The target was the lysozyme inhibitor LprI N-terminal domain-containing protein, possibly a single domain of it.

Target sequence: MGGLKTLALAFSIASAVVAHSLPTSANSLSGQSPLQFFATCAGRLTAEMEFQWMFDGAAADAIKLERAAVLDILDAMMPLERGRAVLNWRIEAKMAQAALLTRATFGSDEREQHHARLLAARNVETCRAQLLG

Starting antibody Fv, with heavy (HC) and light (LC) chains each numbered sequentially: VH: EVQLQESGPSLVKPSQTLSLTCSVTGDSVSSGLWSWIRKFPGNKLEYMGYIGSRGSTYYHPSLKSRISITRDTSKNQHYLQLSSVTTEDTATYYCANAFRSYWGEGTLVTVSA VL: DIVLTQSPATLSVTPGDSVSLSCRASQSSLASYHWYQQKSHESPRLLIKYASIRVSGIPSRFSGSGSGTDFTLSINSVETEDFGMYFCQQFGSKSNTFGGGTKLEIK

Structure prediction before any mutation:
């Protein structure tokens, strides 16, 4: 979603002469908006859930519940006009996480496998620490 | 438009279970986060919890052992049950849809012997 | 676990004054922050969502700002209909809390 088009937000900022717009980079913690962060985590948990279906159905079921909790909030907070942006963020995060899980499990270089495993775990931990608690 | 209406008893005895119903018109309880909030004497608000479209629930930690929020999509209603009430549960109870401007009018529930 | 501290507890002003109400979170989070108004004998009304987005139908004299742990609701040129309670809310899947409120009253 190059529609981060936070640069389109430059016009929004100018229109919102009160200087209180929500560009995707202006949020309370990491430069992400809450909406983008929930969407990112939905994508990451989807990849985790689908990956675990291949190996551990009980783990997949547990992740499915976490995913449902994130999706329930995301769907409720999402304004109608942001649906495409949210979908793109979910897809991008899912694909990125799936690539990490694939490299961690099926990669040919042990160092890159280890690094991918750590990143994949950290990505999920970030979501759990901020959203699931 | 969207309307939410609380119903249930206005007086409950200590140790009983408080049961409230939120009836929703103009929107479906099968989507959204359907919430219960209460306002104590002294204007303090407490977010009690919600039920989401996929059935996920959130409950305030101080209430977790005695609260249940459920729904019936065929009746377009959601429900609050709060067990083992004390006089400290006396409050005005609101149902609401999270992130939306729609709240019920509220119902005062007094817990008294 | 997030405690929201609102200040001041009471703010006495004359119509036409401009005011700022403060909400401070005990720790940072990616939760969303919202502002509500509650007048006597009415249900709360959402004014500002996501810290700075005014809800449709809310007068432009209301604005919100802030990030991290510090959030502000500003009312430019208070009108007589604005007196009442103001609450900030933190909403996330981990924690959902209201601040203690600020009473805006006529001087």
């Amino acid at each position: 979603m190059g529609g981060l088009k936070t640069l389109a937000l430059a016009f929004s900022i100018a229109s919102a002469v009160v200087a209180h717009s929500l560009p995707t980079s202006a949020n309370s913690l990491s430069g992400q908006s809450p909406l983008q962060f929930f969407a990112t985590c939905a994508g990451r948990l989807t990849a985790e859930m689908e990956f675990q279906w291949m190996f551990d159905g009980a783990a997949a079921d547990a992740i499915k519940l976490e995913r449902a909790a994130v999706l329930d909030i995301l769907d409720a907070m999402m304004p109608l006009e942001r649906g495409r942006a949210v979908l793109n963020w979910r897809i991008e995060a899912k694909m990125a996480q799936a690539a990490l899980l694939t490299r961690a499990t099926f990669g040919s270089d042990e160092r890159e496998q280890h690094h991918a495993r750590l990143l994949a775990a950290r990505n999920v931990e970030t979501c759990r620490a901020q959203l699931l608690g | 438009e969207v309307q939410l209406q609380e119903s249930g008893p206005s007086l409950v005895k200590p140790s009983q279970t408080l049961s409230l119903t939120c009836s929703v018109t103009g929107d479906s309880v099968s989507s959204g986060l359907w919430s219960w909030i209460r306002k104590f004497p002294g204007n303090k608000l407490e977010y009690m919890g919600y039920i989401g479209s996929r059935g996920s629930t959130y409950y305030h930690p101080s209430l977790k052992s005695r609260i249940s929020i459920t729904r019936d999509t065929s009746k377009n209603q959601h429900y609050l049950q709060l067990s083992s009430v004390t006089t400290e549960d006396t409050a005005t109870y609101y149902c609401a849809n999270a992130f939306r401007s729609y709240w019920g009018e509220g119902t005062l529930v007094t817990v008294s012997a | 676990d997030i405690v929201l501290t609102q200040s001041p507890a009471t703010l006495s002003v004359t119509p036409g004054d401009s005011v700022s109400l403060s909400c401070r979170a005990s720790q940072s989070s990616l939760a969303s922050y919202h502002w509500y108004q509650q007048k006597s004998h009415e249900s709360p009304r959402l004014l500002i969502k996501y810290a700075s987005i005014r809800v449709s139908g809310i007068p432009s004299r209301f604005s919100g700002s802030g990030s991290g742990t510090d959030f502000t609701l500003s009312i430019n040129s208070v009108e007589t209909e604005d007196f009442g309670m103001y609450f900030c809310q933190q909403f996330g899947s981990k924690s959902n809390t209201f601040g203690g409120g600020t009473k805006l009253e006529i001087k």

All structures and binding changes were predicted by a computational model, not measured.

## Variant 1: HC 54 and LC 29

Swapping R to Y at HC position 54 and S to M at LC position 29 gave much lower predicted affinity than the parent (the best design so far, here the starting Fv). HC Y54 still lay against target A68, L71 and D72, but lacked arginine's salt bridges to D72 and D75. LC 29 was marginal to the interface with either residue. The pose shifted, and HC L33 and Y50 left target I73. The lost charge pairing was a plausible cause, although neither swap was tested alone.

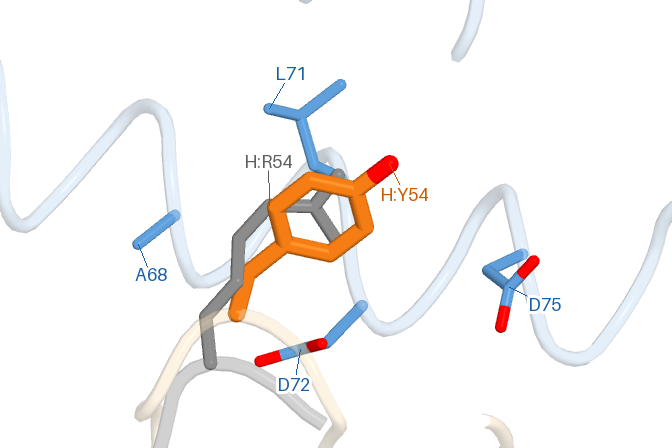
R to Y at HC 54 beside target A68, L71, D72 and D75, with the old side chain gray, the new one orange and target residues blue. Here and below, any dashes link polar atoms that lie close in one sampled model; the text goes by what most predictions agree on, which may be fewer bonds.

## Variant 2: LC 30

Changing L to P at LC position 30, in CDR-L1, left predicted affinity about the same. Leucine had touched target L29 and F37 and made a backbone hydrogen bond to Q130. In a shifted pose, proline, which has no backbone NH, rested against F37 and Q130 without that bond. The bond therefore appeared dispensable, and the parent was retained.

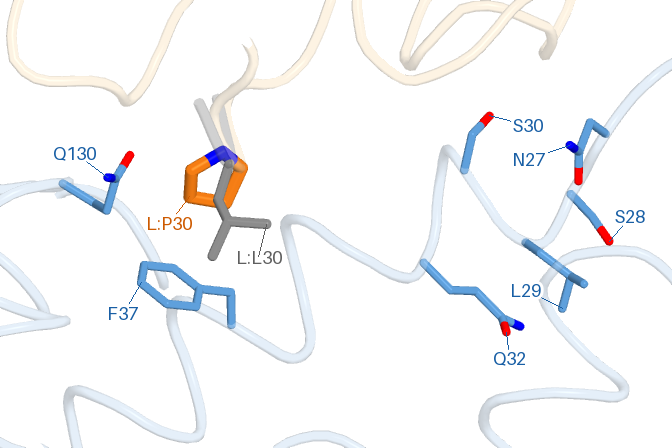
L to P at LC 30, with target residues including L29, F37 and Q130.

## Variant 3: HC 52

G to P at HC position 52 had a strongly negative predicted effect. Glycine had only grazed target D72, whereas proline pressed against it. The pose moved: HC G55 gained a backbone hydrogen bond to D72, but HC S56 lost its own, along with its contact with target A69. The rigid ring probably disturbed the fit of CDR-H2 around D72.

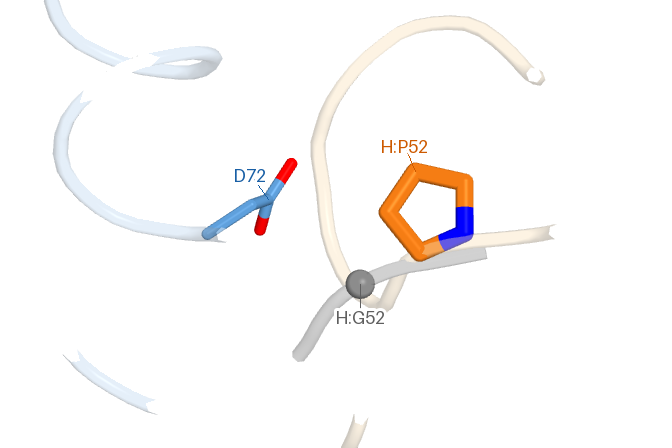
G to P at HC 52, next to target D72.

## Variant 4: LC 32 and LC 93

With S to F at LC position 32 and S to T at LC position 93, predicted affinity was higher. Serine 32 had reached only target P34; in an adjusted pose, phenylalanine also reached F38 and M77, nonpolar residues suited to an aromatic ring. LC T93 kept the contact with target I73 and the hydrogen bond to the L131 backbone, though it no longer nestled against L131. The wider hydrophobic contact at 32 was the likelier source of the gain, but the swaps were not separated. Both were carried into the new parent.

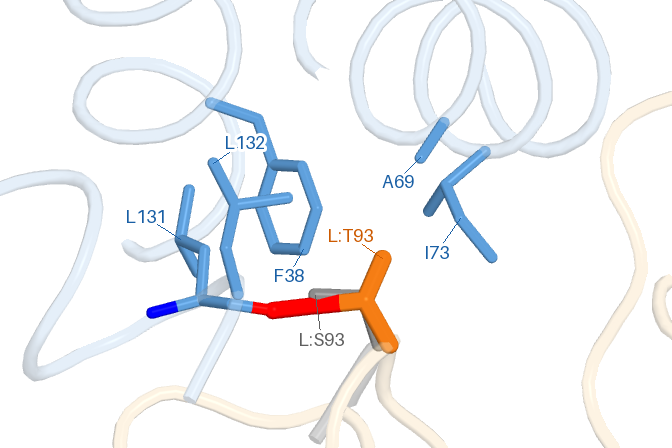
S to T at LC 93, with target F38, A69, I73, L131 and L132.

## Variant 5: HC 52 and HC 54

The combination of G to H at HC position 52 and R to K at HC position 54 was far less likely to bind, by the model. No reliable pose emerged, so new contacts could not be assessed. Histidine may have crowded target D72, and lysine, though still positive, may not have reproduced arginine's pairing with both D72 and D75. Either swap could have been responsible.

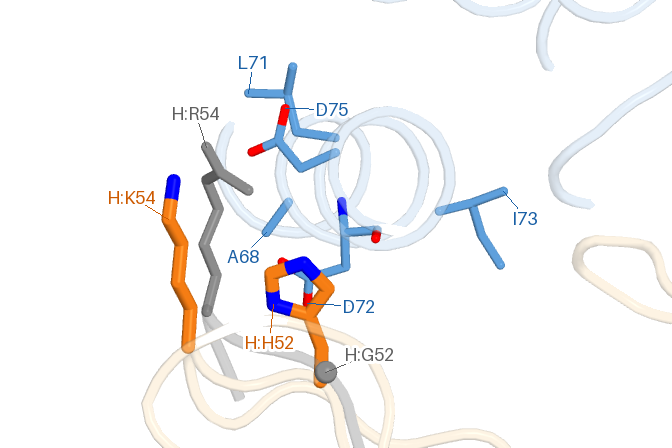
R to K at HC 54 and G to H at HC 52, laid onto the parent's pose near target A68, L71, D72, I73 and D75.

## Variant 6: LC 30

Predicted affinity rose with L to I at LC position 30. In the current parent, leucine touched target F37 and Q130; isoleucine kept these and added P34, F38 and L131. Since the two residues are isomers, the gain probably reflected shape, with the β-branched side chain fitting this largely nonpolar patch better. Elsewhere, HC R100 gained a hydrogen bond to the target M78 backbone, and LC Y50 exchanged its bond to the M77 backbone for contact with L80. This variant became the parent.

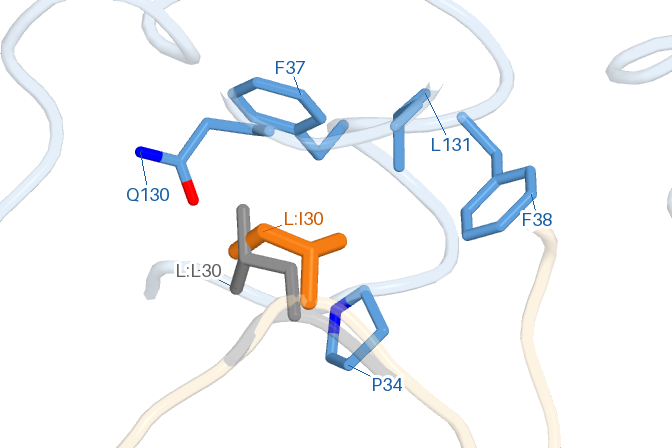
L to I at LC 30, among target P34, F37, F38, Q130 and L131.

## Variant 7: LC 32

Swapping F to L at LC position 32 lowered predicted affinity. Leucine retained target P34, F38 and M77 but missed L35, which phenylalanine reached in the parent. LC I30 lost P34 while gaining a backbone bond to Q130, and the bond from HC R100 to target M78 disappeared. The patch seemed to favor a broad ring over a smaller aliphatic group, so F32 stayed.

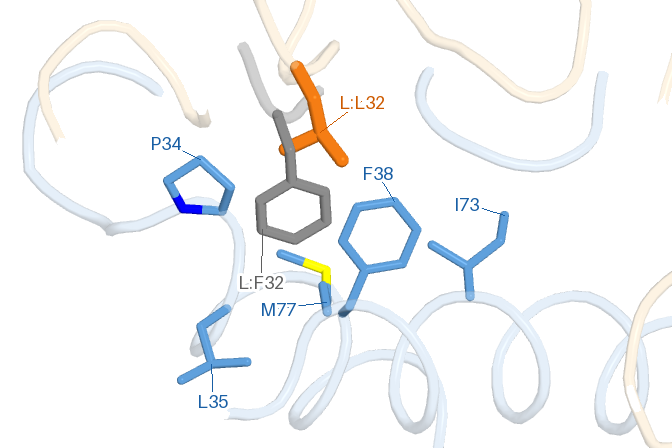
F to L at LC 32, with target P34, L35, F38, I73 and M77.

## Variant 8: HC 33 and HC 55

L to R at HC position 33, together with G to D at HC position 55, made binding much less likely by the model. The complex could not be placed with confidence. In the parent, HC L33 lay against target D72, I73 and A76, and HC G55 skimmed D72. Arginine may have suited that partly nonpolar site poorly, and aspartate may have been repelled by D72, but their effects could not be distinguished.

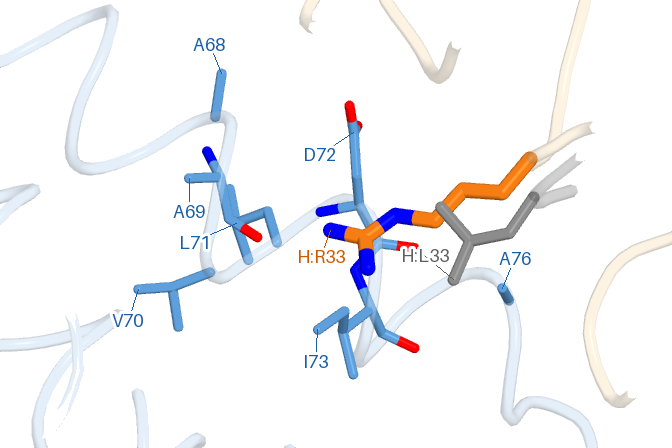
L to R at HC 33, laid onto the parent's pose near target residues including D72, I73 and A76.

## Variant 9: LC 50

The predicted effect of Y to W at LC position 50, in CDR-L2, was negative. Tyrosine had contacted target M77 and L80; tryptophan kept M77 but traded L80 for L35 and P79. HC F99 lost target I73, and HC R100 lost its bond to M78. The bulkier ring apparently made its new contacts at the expense of the CDR-H3 fit.

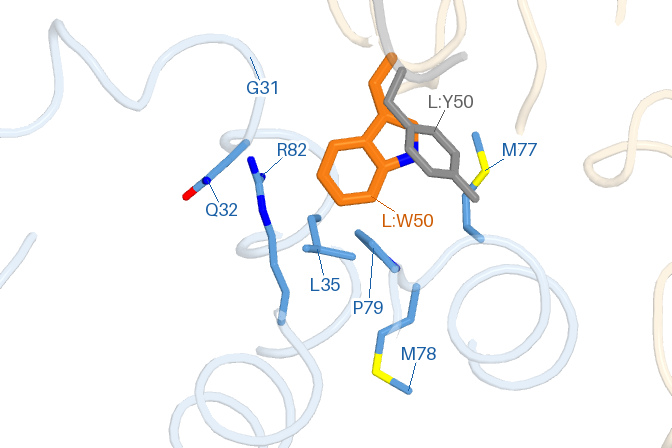
Y to W at LC 50, with target residues including L35, M77, M78 and P79.

## Variant 10: LC 94

Predicted affinity fell sharply with K to Y at LC position 94, in CDR-L3. Lysine had hydrogen-bonded to the target A129 backbone and touched L131 and L132. Tyrosine lay along Q130 through G133, the target's C-terminus, without that bond. HC R100 again lost target M78, and LC Y50 gave up L80 while regaining its bond to M77. The ring may have unsettled the wider interface, although the contacts did not clearly explain so large a drop.

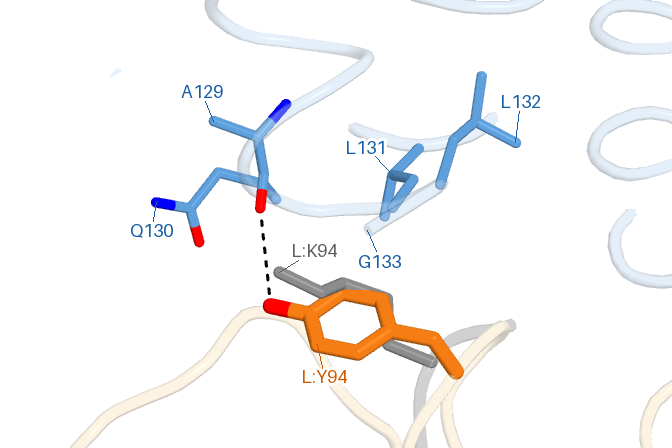
K to Y at LC 94, beside target A129 through G133.

## Variant 11: HC 50 and LC 50

Swapping Y to F at both HC position 50 and LC position 50 made the Fv less likely to bind, by the model. HC F50 still touched target I73, while LC F50 kept M77 and moved from L80 to P79. LC F91 gained target M77, but HC L33 lost I73 and HC F99 lost I73 and A76. Neither tyrosine had a hydrogen bond to the target in the parent, so one or both hydroxyls may have mattered indirectly.

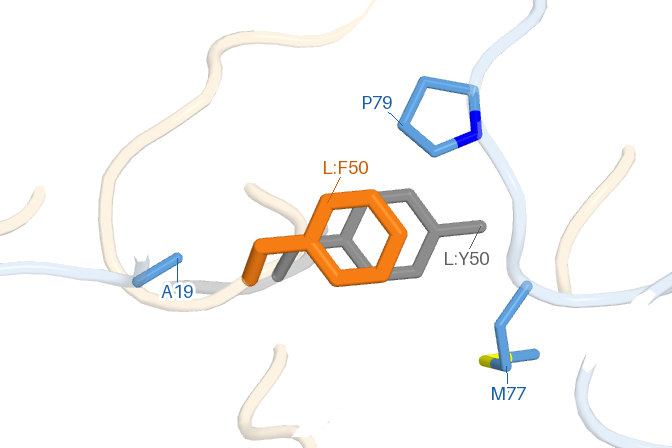
Y to F at LC 50 near target A19, M77 and P79, with the parent laid onto the new pose.

## Variant 12: LC 50 and LC 92

Y to F at LC position 50 with G to K at LC position 92 gave much lower predicted affinity. LC F50 touched only target M77. Glycine 92 had brushed target I73, whereas lysine found no stable partner. The pose shifted, LC I30 lost target F38 and L131, and HC R100 lost M78. A long charged side chain may have fitted poorly near I73, though its share of the loss was not isolated.

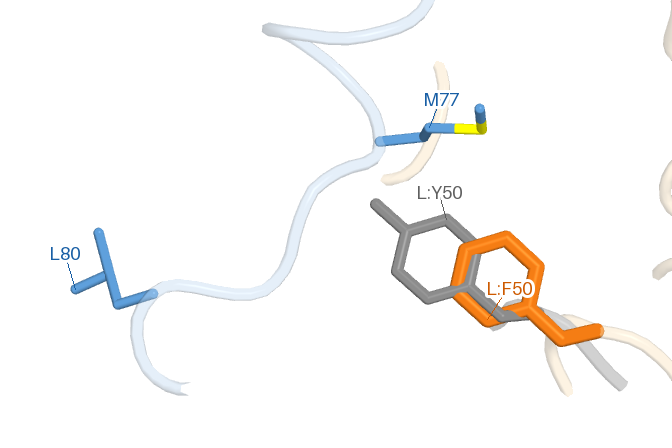
Y to F at LC 50, with target M77 and L80.

## Variant 13: HC 54 and LC 93

Pairing R to D at HC position 54 with T to Q at LC position 93 had a large negative predicted effect. The model found no dependable pose. Although HC R54 had sat near the like-charged target R67, aspartate would face the acidic D72 and D75, making repulsion likely. Glutamine might also have disrupted threonine's fit against target F38 and I73 and its bond to the L131 backbone.

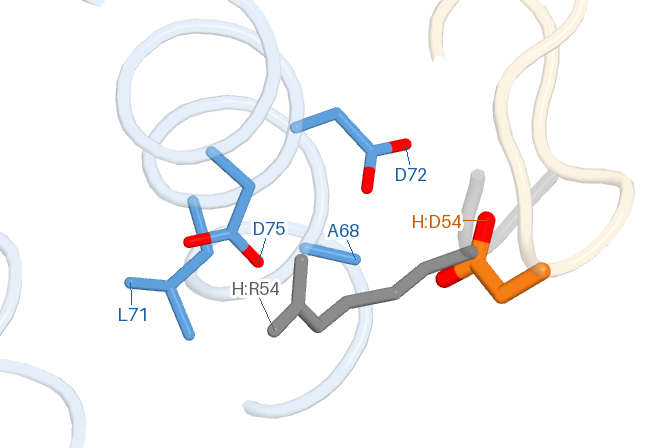
R to D at HC 54, laid onto the parent's pose near target A68, L71, D72 and D75.

## Variant 14: LC 31 and LC 94

A to V at LC position 31 with K to L at LC position 94 produced essentially no change in predicted affinity. Either residue at 31 only grazed target P34. LC L94 lost the bond to target A129, kept L131 and L132, and added G133. Loss of that bond alone was thus unlikely to explain variant 10, which pointed instead to tyrosine's bulk or shape. The parent was retained.

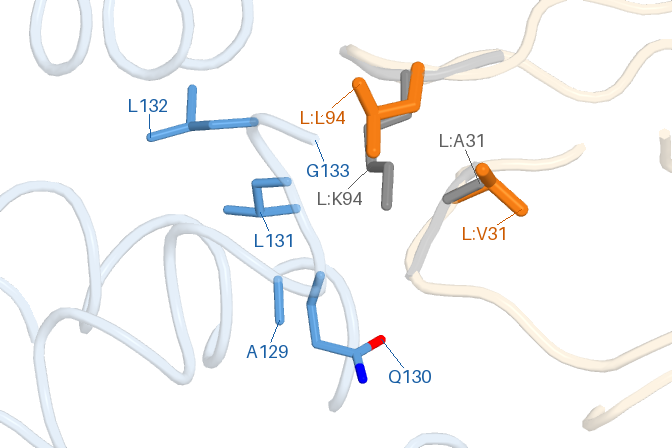
K to L at LC 94 and A to V at LC 31, with target A129 through G133.

## Best design and target preferences

Variant 6 was the best design, with a confidently modelled interface and much higher predicted affinity than the starting Fv. It carried three LC swaps: L to I at position 30, S to F at position 32 and S to T at position 93.

Final sequence: VH: EVQLQESGPSLVKPSQTLSLTCSVTGDSVSSGLWSWIRKFPGNKLEYMGYIGSRGSTYYHPSLKSRISITRDTSKNQHYLQLSSVTTEDTATYYCANAFRSYWGEGTLVTVSA VL: DIVLTQSPATLSVTPGDSVSLSCRASQSSIAFYHWYQQKSHESPRLLIKYASIRVSGIPSRFSGSGSGTDFTLSINSVETEDFGMYFCQQFGTKSNTFGGGTKLEIK

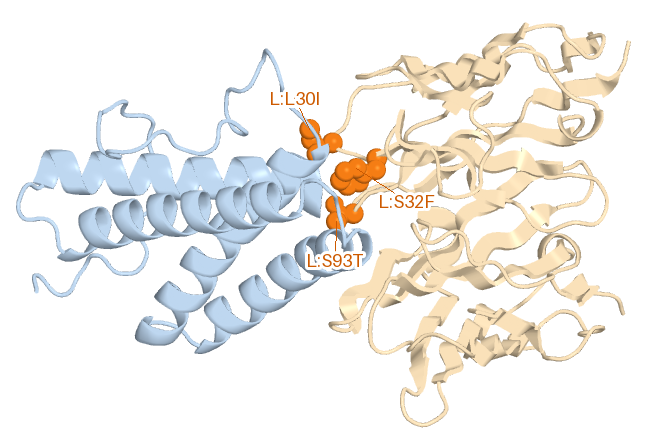
The whole final complex, with the target pale blue, the binder pale orange and side chains that differ from the start as orange spheres.

The predictions favored well-fitted hydrophobic side chains against the target's helical P34, L35, F37 and F38: β-branched isoleucine at LC 30 and aromatic phenylalanine at LC 32. Target I73, A76 and M77 were covered between them by HC L33, Y50 and F99 and LC Y50 and F91. Near the target's C-terminus, a small hydroxyl residue at LC 93 bonded to the L131 backbone, while LC 94 accepted lysine or leucine.

At the acidic D72 and D75, the predictions favored arginine at HC 54, supported by hydrogen bonds to D72 from HC S53 and S56. Every variant that replaced this arginine was predicted to bind far more weakly, though each carried a second swap.

Single swaps argued against proline at HC 52, leucine at LC 32, tryptophan at LC 50 and tyrosine at LC 94. Paired swaps suggested, less directly, keeping both position-50 tyrosines and avoiding new charges at HC 33, HC 55 and LC 92.